User: The target is an SRPBCC family protein from Actinomycetes, possibly a single domain of it: MAVAYASAVIGAEPDEVWELARDFGGLPGWHPAIATSEIEGGGAPSVGAVRRLTTPDGGVIRERLVALDDAQRSYTYDIIESPFAVRSYRATIHLLPITATGGTFAEWYAHFDADAADEPDLRRNFERGVFATGLAALGTRLAG

The starting binder is a nanobody, numbered sequentially along its chain: EVQLVESGGGLVQAGGSLRLSCVASGIDELSYFMAWYRQPPGNERDWVATIWLPVTRYADSVKGRFTVSRDNAKNTLYLQMNSLEPEDTATYYCWDVSRQIWGQGTLVTVSS

Structure prediction before any mutation:
């Protein structure tokens, strides 16, 4: 079981960041790697919902919401389908207040299972290509 | 400032080969999500190939003929194009998906 982790400081209050991040169907609104998102079956996203994401090149990623905790400002999701060669993938986005500045410490991490030969490239891609990229874009979106 | 500059285009006979380069400047490393697109004359920009390490993907029309690769030491993305056909005639663009930056394009003309 491999781990990928990234974090960033976002210069906005935790509730502002969480309003944007918690929207499971809203990823294209801030993550540059995601072109479209659709909640399968329609309706408001709740635990068990699946988001069908497309990347700009037409790739498909399907992810299931496993847990959403508004009090802790975290949500956890699984990959059901993706171009990545993982047997399992469970990731969490989690926001913490920075009381000294009023800003937010954001972290995004995953536990995943893949062949050992693929783990180094997958970990770097998740950390840099997905998590760090997304957190930087979220911060830019919310910066005044 | 981050810039992408494509090169390697030109005129080639059907059945020939070209290697396109896309050099990135103003950055420490290439993004993990990079792509090649092409715009045939008078048409919209079409996806050709993607590298999202360790994954590569190709449009059906180029599978088995084109190969995308990268050299991180040179901040360069490549597209090796073999068995070129007249239908491959287009301006080819590299795209940094993560930074949402396009290059200026390089023209490939395949004559019959």
């Amino acid at each position: 079981m491999a781990v990928a982790y990234a974090s960033a400081v976002i210069g906005a209050e935790p509730d502002e960041v969480w309003e944007l991040a918690r929207d499971f169907g809203g990823l294209p609104g801030w993550h540059p790697a995601i072109a479209t998102s659709e909640i399968e079956g329609g309706g408001a996203p709740s635990v068990g919902a699946v988001r069908r994401l497309t990347t700009p090149d037409g790739g498909v990623i399907r992810e299931r919401l496993v847990a959403l905790d508004d009090a802790q400002r975290s949500y956890t999701y699984d990959i059901i389908e993706s171009p990545f060669a993982v047997r399992s993938y469970r990731a969490t986005i989690h926001l913490l207040p920075i009381t000294a500045t009023g800003g937010t410490f954001a972290e995004w991490y995953a536990h995943f299972d893949a062949d050992a030969a693929d783990e180094p490239d997958l970990r770097r891609n998740f950390e840099r290509g997905v998590f760090a990229t997304g957190l930087a874009a979220l911060g830019t979106r919310l910066a005044g | 400032e981050v810039q992408l500059v494509e090169s390697g285009g030109g005129l080639v006979q059907a059945g020939g080969s070209l290697r396109l380069s896309c050099v990135a400047s103003g950055i420490d490393e290439l993004s993990y999500f990079m792509a090649w697109y092409r715009q045939p004359p008078g048409n919209e920009r079409d996806w050709v190939a993607t590298i999202w390490l360790p994954v590569t993907r190709y449009a059906d029309s180029v599978k088995g003929r084109f190969t995308v690769s990268r050299d991180n030491a040179k901040n360069t993305l490549y597209l090796q194009m073999n068995s070129l056909e007249p239908e491959d005639t287009a301006t080819y663009y590299c795209w940094d998906v993560s930074r949402q930056i396009w290059g200026q394009g390089t023209l490939v003309t395949v004559s019959s």

Where does it sit?

Expert: All structures and affinity changes here are computed predictions, with no measurements behind them. The site includes the target's P32 and A33, a stretch from T55 to I61, the P83–A85 loop and a helical face from D118 to T133. The nanobody's CDR1 meets target R124 and R128, CDR2 spans F84 and D121, and CDR3 lies by P32 and P56. Framework residues join CDR2 around target P56 and D57.

User: The first round is S98L, in CDR3. The serine only grazes target P32, G129 and T133. What happens?

Expert: Predicted affinity increases, and this becomes the parent sequence. Leucine packs against target A33 and G129. Their side chains are tiny or absent, so it probably fills room that serine leaves empty.

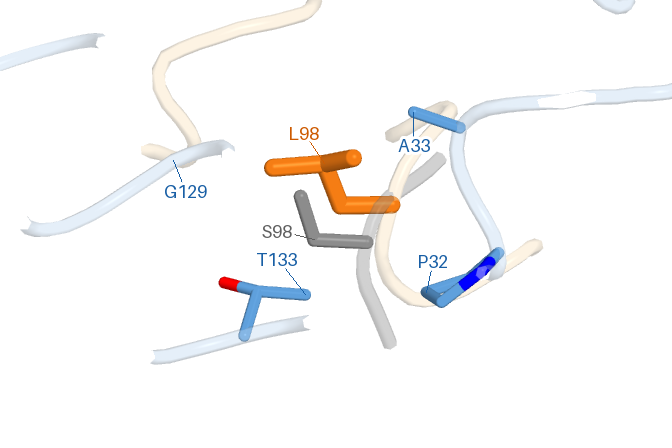
S98L near target P32, A33, G129 and T133, with the old side chain gray, the new one orange and target residues blue. Throughout, dashed lines are the polar contacts of just the one model drawn; the description keeps to bonds found in a majority of the models.

User: What about V55Q, in CDR2? The valine rests on target P83 and F84.

Expert: The mutation increases predicted affinity and is carried forward. Glutamine keeps both contacts and adds target A85, while binder P54 picks up target D118. The longer side chain seems to cover more of the loop.

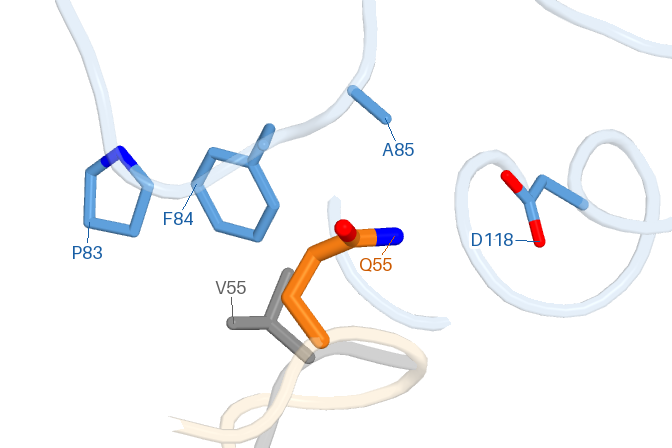
V55Q with target P83, F84, A85 and D118.

User: How does L98I fare, where the binder's leucine touches target A33 and G129?

Expert: Predicted affinity decreases sharply, so leucine stays. Isoleucine still touches target A33 but trades G129 for T133. The two are equal in size and similarly hydrophobic, which points to shape: branching next to the backbone may fit poorly here.

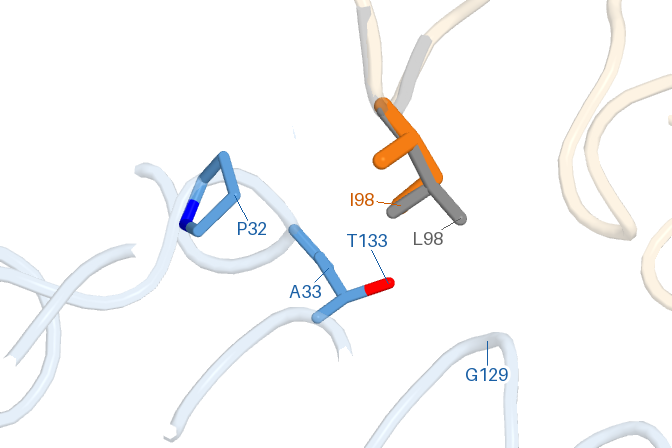
L98I with target P32, A33, G129 and T133.

User: Next is Y32F/L98Y. In CDR1, Y32 lies against target R124, N125 and R128 and hydrogen-bonds to R128. Binder L98 still sits on target A33 and G129.

Expert: Together they increase predicted affinity, and both enter the parent sequence. Binder F32 keeps the packing without the hydrogen bond. Binder Y98 retains leucine's contacts, extends to target V130 and T133, and hydrogen-bonds to N125 and the V130 backbone. That wider reach is a plausible explanation, but neither mutation is tested alone, so the credit cannot be divided.

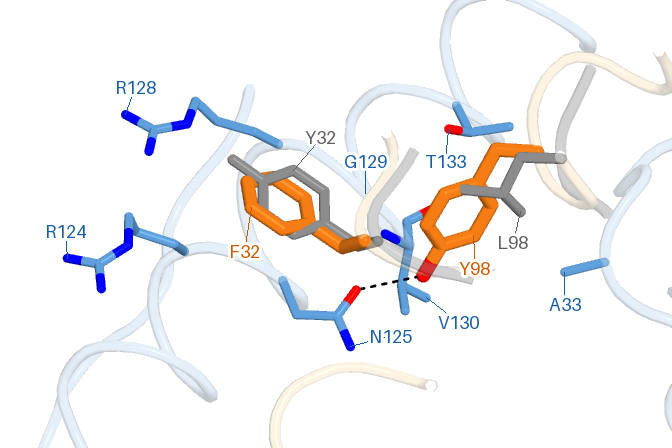
Y32F/L98Y with target A33, R124, N125, R128, G129, V130 and T133.

User: And L53Y? This CDR2 leucine leans on target D121, and its backbone hydrogen-bonds to N125.

Expert: There is a large decrease in predicted affinity, and the mutation is dropped. Tyrosine keeps both interactions and even adds a hydrogen bond to target D121. However, binder W47 loses target D57, binder P54 loses D118, and binder Y98 loses its bond to N125. The ring may shift how the nanobody sits.

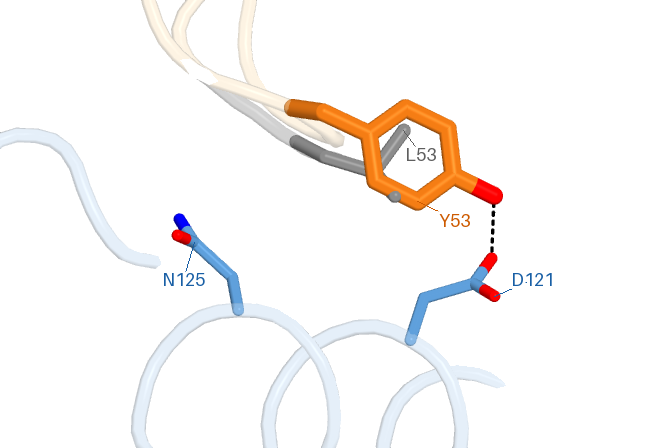
L53Y with target D121 and N125.

User: What does P54K do? The CDR2 proline nestles against target D118, D121 and L122.

Expert: It decreases predicted affinity greatly, so proline remains. Lysine forms a salt bridge with target D121, but gives up D118 and L122 and puts a positive charge near R124. Binder F32 also loses target R124 and N125. Repulsion and the loss of proline's rigidity probably outweigh the new charge pair.

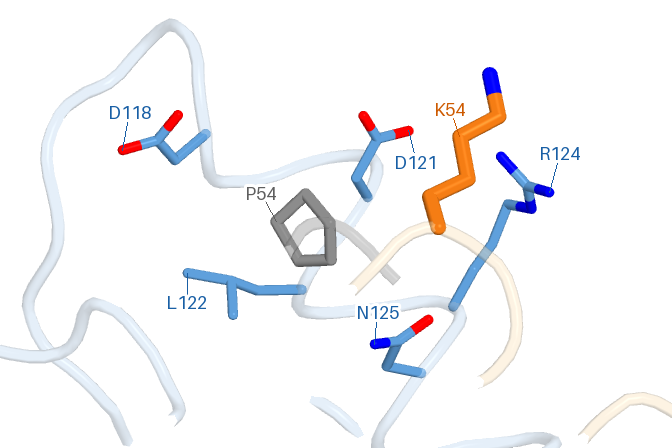
P54K with target D118, D121, L122, R124 and N125.

User: Now L53F, replacing the binder leucine that contacts target D121 and N125.

Expert: Predicted affinity decreases, though less than with tyrosine, and the parent sequence stands. Phenylalanine preserves the local contacts, yet binder W47, P54 and Y98 suffer the same losses as before. This suggests that an aromatic ring is too bulky here, with or without a hydroxyl.

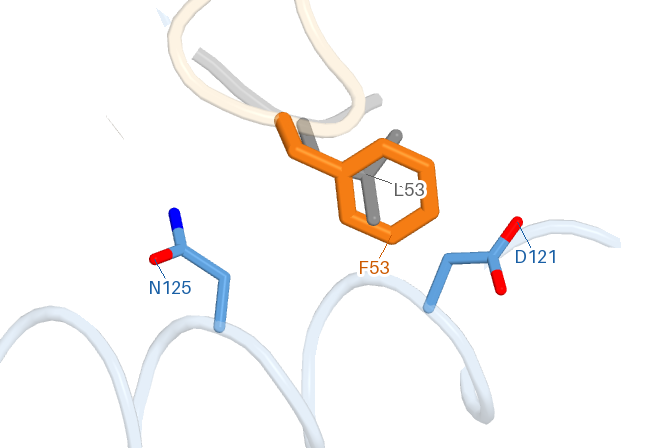
L53F with target D121 and N125.

User: What about F32R? The binder's ring lies across target R124, N125 and R128.

Expert: A steep decrease in predicted affinity follows, so phenylalanine is kept. Arginine packs only against target R124, and its charge sits close to both R124 and R128. A neutral ring can rest on those side chains, whereas another arginine is probably repelled.

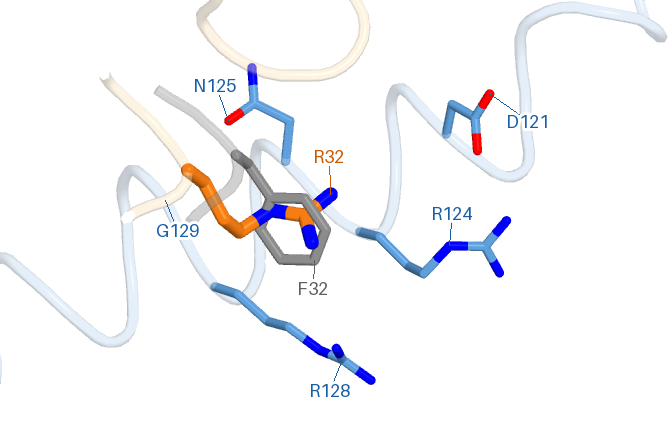
F32R with target D121, R124, N125, R128 and G129.

User: Next door in CDR1 comes F33Y. The phenylalanine touches target A33, T55 and D57.

Expert: Predicted affinity is essentially unchanged, and the parent sequence keeps F33. Tyrosine packs against target A33 and D57 and hydrogen-bonds to T55 and D57. Those bonds may only repay the cost of taking the polar groups out of water.

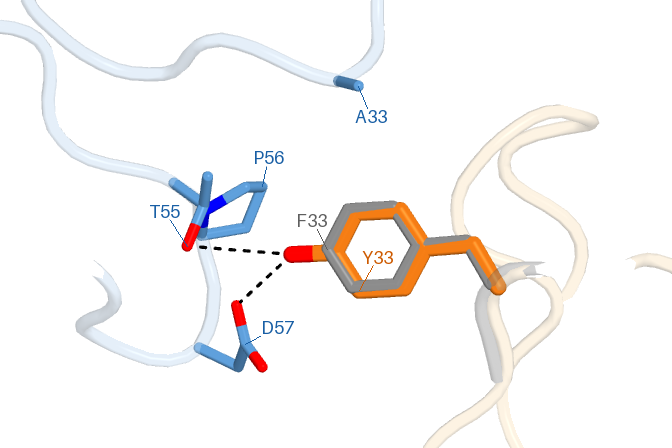
F33Y with target A33, T55, P56 and D57.

User: How about R57N, in CDR2? The arginine forms a salt bridge with the target's D57 and hydrogen-bonds to its backbone.

Expert: This decreases predicted affinity, so arginine stays. Asparagine makes no lasting contact with the target, and binder F33 loses target D57 too. The shorter, neutral side chain apparently cannot replace the charge pair.

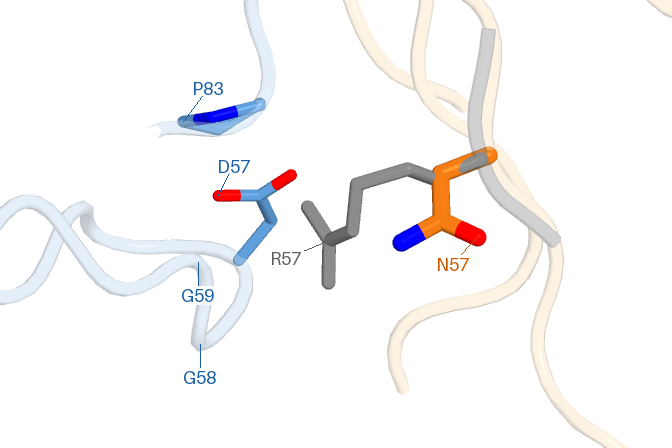
R57N with target D57, G58, G59 and P83.

User: Then Y98N. The binder's tyrosine covers target A33, G129, V130 and T133, with hydrogen bonds to N125 and the V130 backbone.

Expert: Predicted affinity decreases substantially, and tyrosine is retained. Asparagine manages only a touch on target T133 and a hydrogen bond to the G129 backbone. Like the original serine, it is probably too small and polar to fill the space.

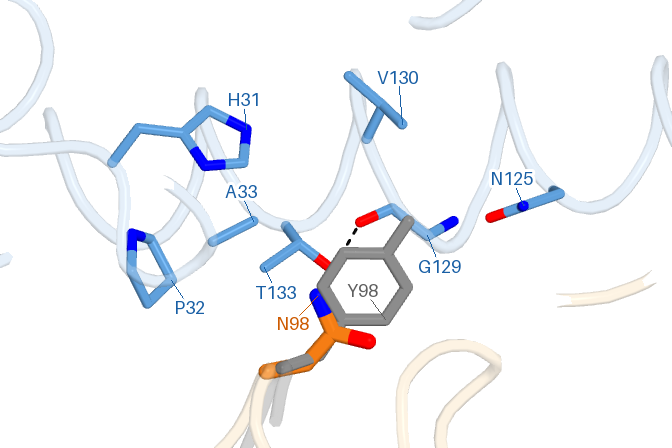
Y98N with target H31, P32, A33, N125, G129, V130 and T133.

User: What comes of F32Q/W52I? Binder F32 rests on target R124, N125 and R128, while W52, in CDR2, spans target T55, I61, P83 and F84.

Expert: The pair decreases predicted affinity and is not adopted. Glutamine loses the packing on target R128, and isoleucine reaches only F84. Both swap a broad ring for less contact surface, which probably matters, though their separate effects are unknown.

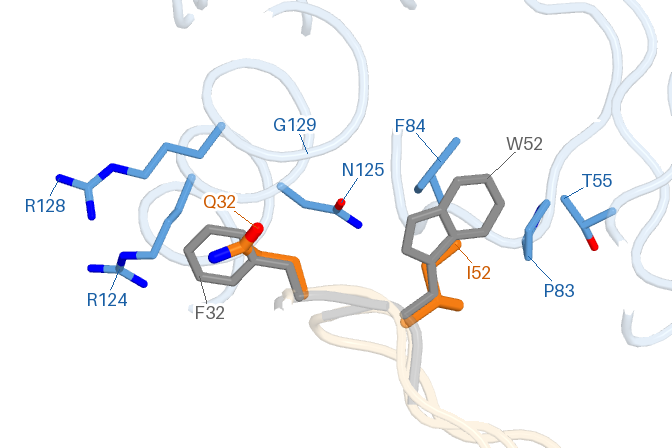
F32Q/W52I with target T55, P83, F84, R124, N125, R128 and G129.

User: And F33S, at the binder ring that meets target A33, T55 and D57?

Expert: The decrease in predicted affinity is large, so F33 stays. The complex cannot be modelled with confidence, leaving no new contacts to describe. Since tyrosine is tolerated and serine is not, the ring's bulk probably helps seat the nanobody.

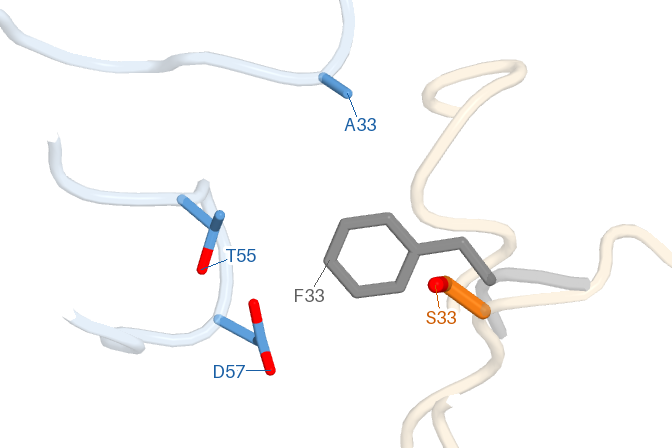
F33S with target A33, T55 and D57.

User: What about F32I, again replacing the binder ring on target R124, N125 and R128?

Expert: Predicted affinity decreases markedly, and the parent sequence is unchanged. Isoleucine holds target R124 and N125 but misses R128, as arginine and glutamine do. Binder Y98 also loses its bond to the target V130 backbone. Being hydrophobic seems insufficient here without a ring's flat face and reach.

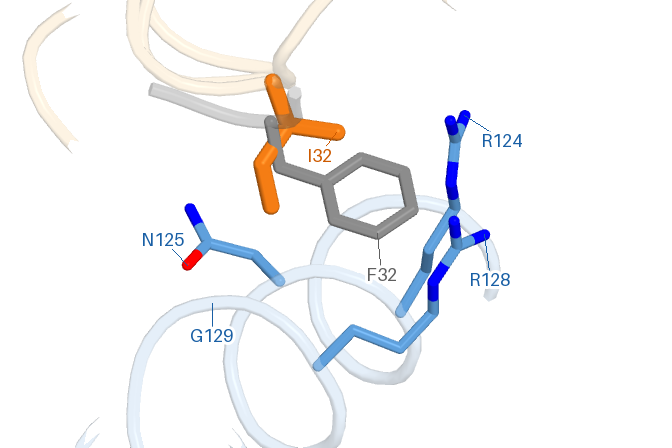
F32I with target R124, N125, R128 and G129.

User: How does R57W fare? The binder's arginine pairs with target D57 through both its charge and its backbone.

Expert: It brings a large decrease in predicted affinity, so arginine remains. Tryptophan hydrogen-bonds to target D57 and touches P83, but the salt bridge is gone, and binder F33 again loses target D57. Both replacements suggest that the positive charge matters. The contacts do not explain why tryptophan fares worse than asparagine.

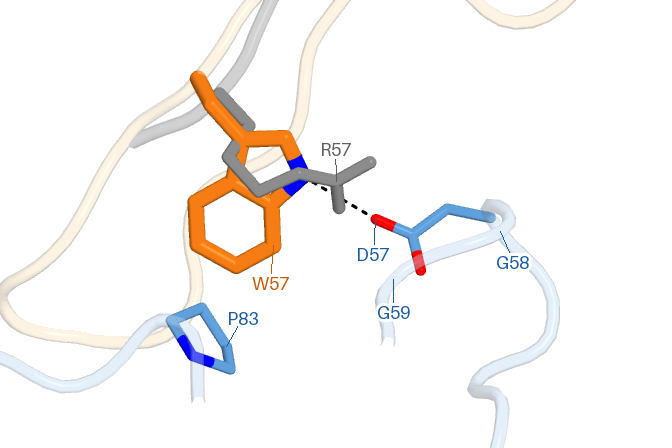
R57W with target D57, G58, G59 and P83.

User: Which design is best overall?

Expert: The one carrying Y32F/V55Q/S98Y. Its predicted affinity is far higher than the starting nanobody's, and its interface is modelled with confidence. Its sequence is: EVQLVESGGGLVQAGGSLRLSCVASGIDELSFFMAWYRQPPGNERDWVATIWLPQTRYADSVKGRFTVSRDNAKNTLYLQMNSLEPEDTATYYCWDVYRQIWGQGTLVTVSS

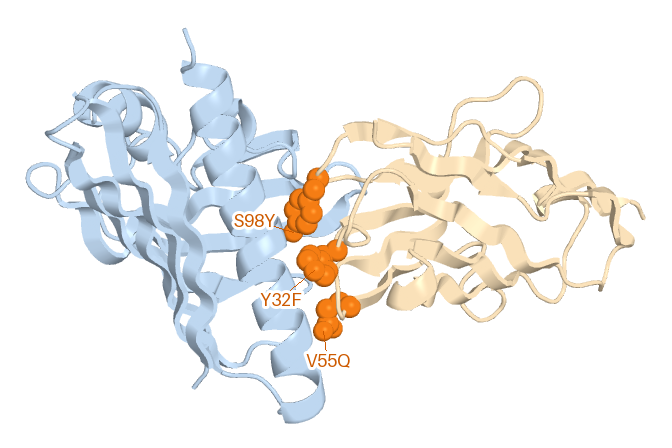
The whole final complex, with the target pale blue, the binder pale orange and the side chains at Y32F/V55Q/S98Y as orange spheres.

User: So what does this target want from a binder?

Expert: The predictions favor aromatic rings at binder position 32, across target R124, N125 and R128, and at position 33, against target A33, T55 and D57. Binder position 98 does best with a large side chain reaching target A33 and G129: leucine helps, and the best design has tyrosine.

In CDR2, they favor R57 paired with target D57, Q55 along the F84–A85 loop, and L53 and P54 against the helix at target D121. Binder W52 covers a broad hydrophobic patch, though it is never changed alone. Binder E29, Y37, W47, T50, W95, V97 and Q100 also make contact but are untested.

On the binder, the predictions argue against positive charge near target R124 and R128, rings at position 53, isoleucine at 32 or 98, small polar residues at 33 or 98, and losing the charge at 57. An added hydrogen bond or salt bridge is not enough to raise predicted affinity when the surrounding packing suffers.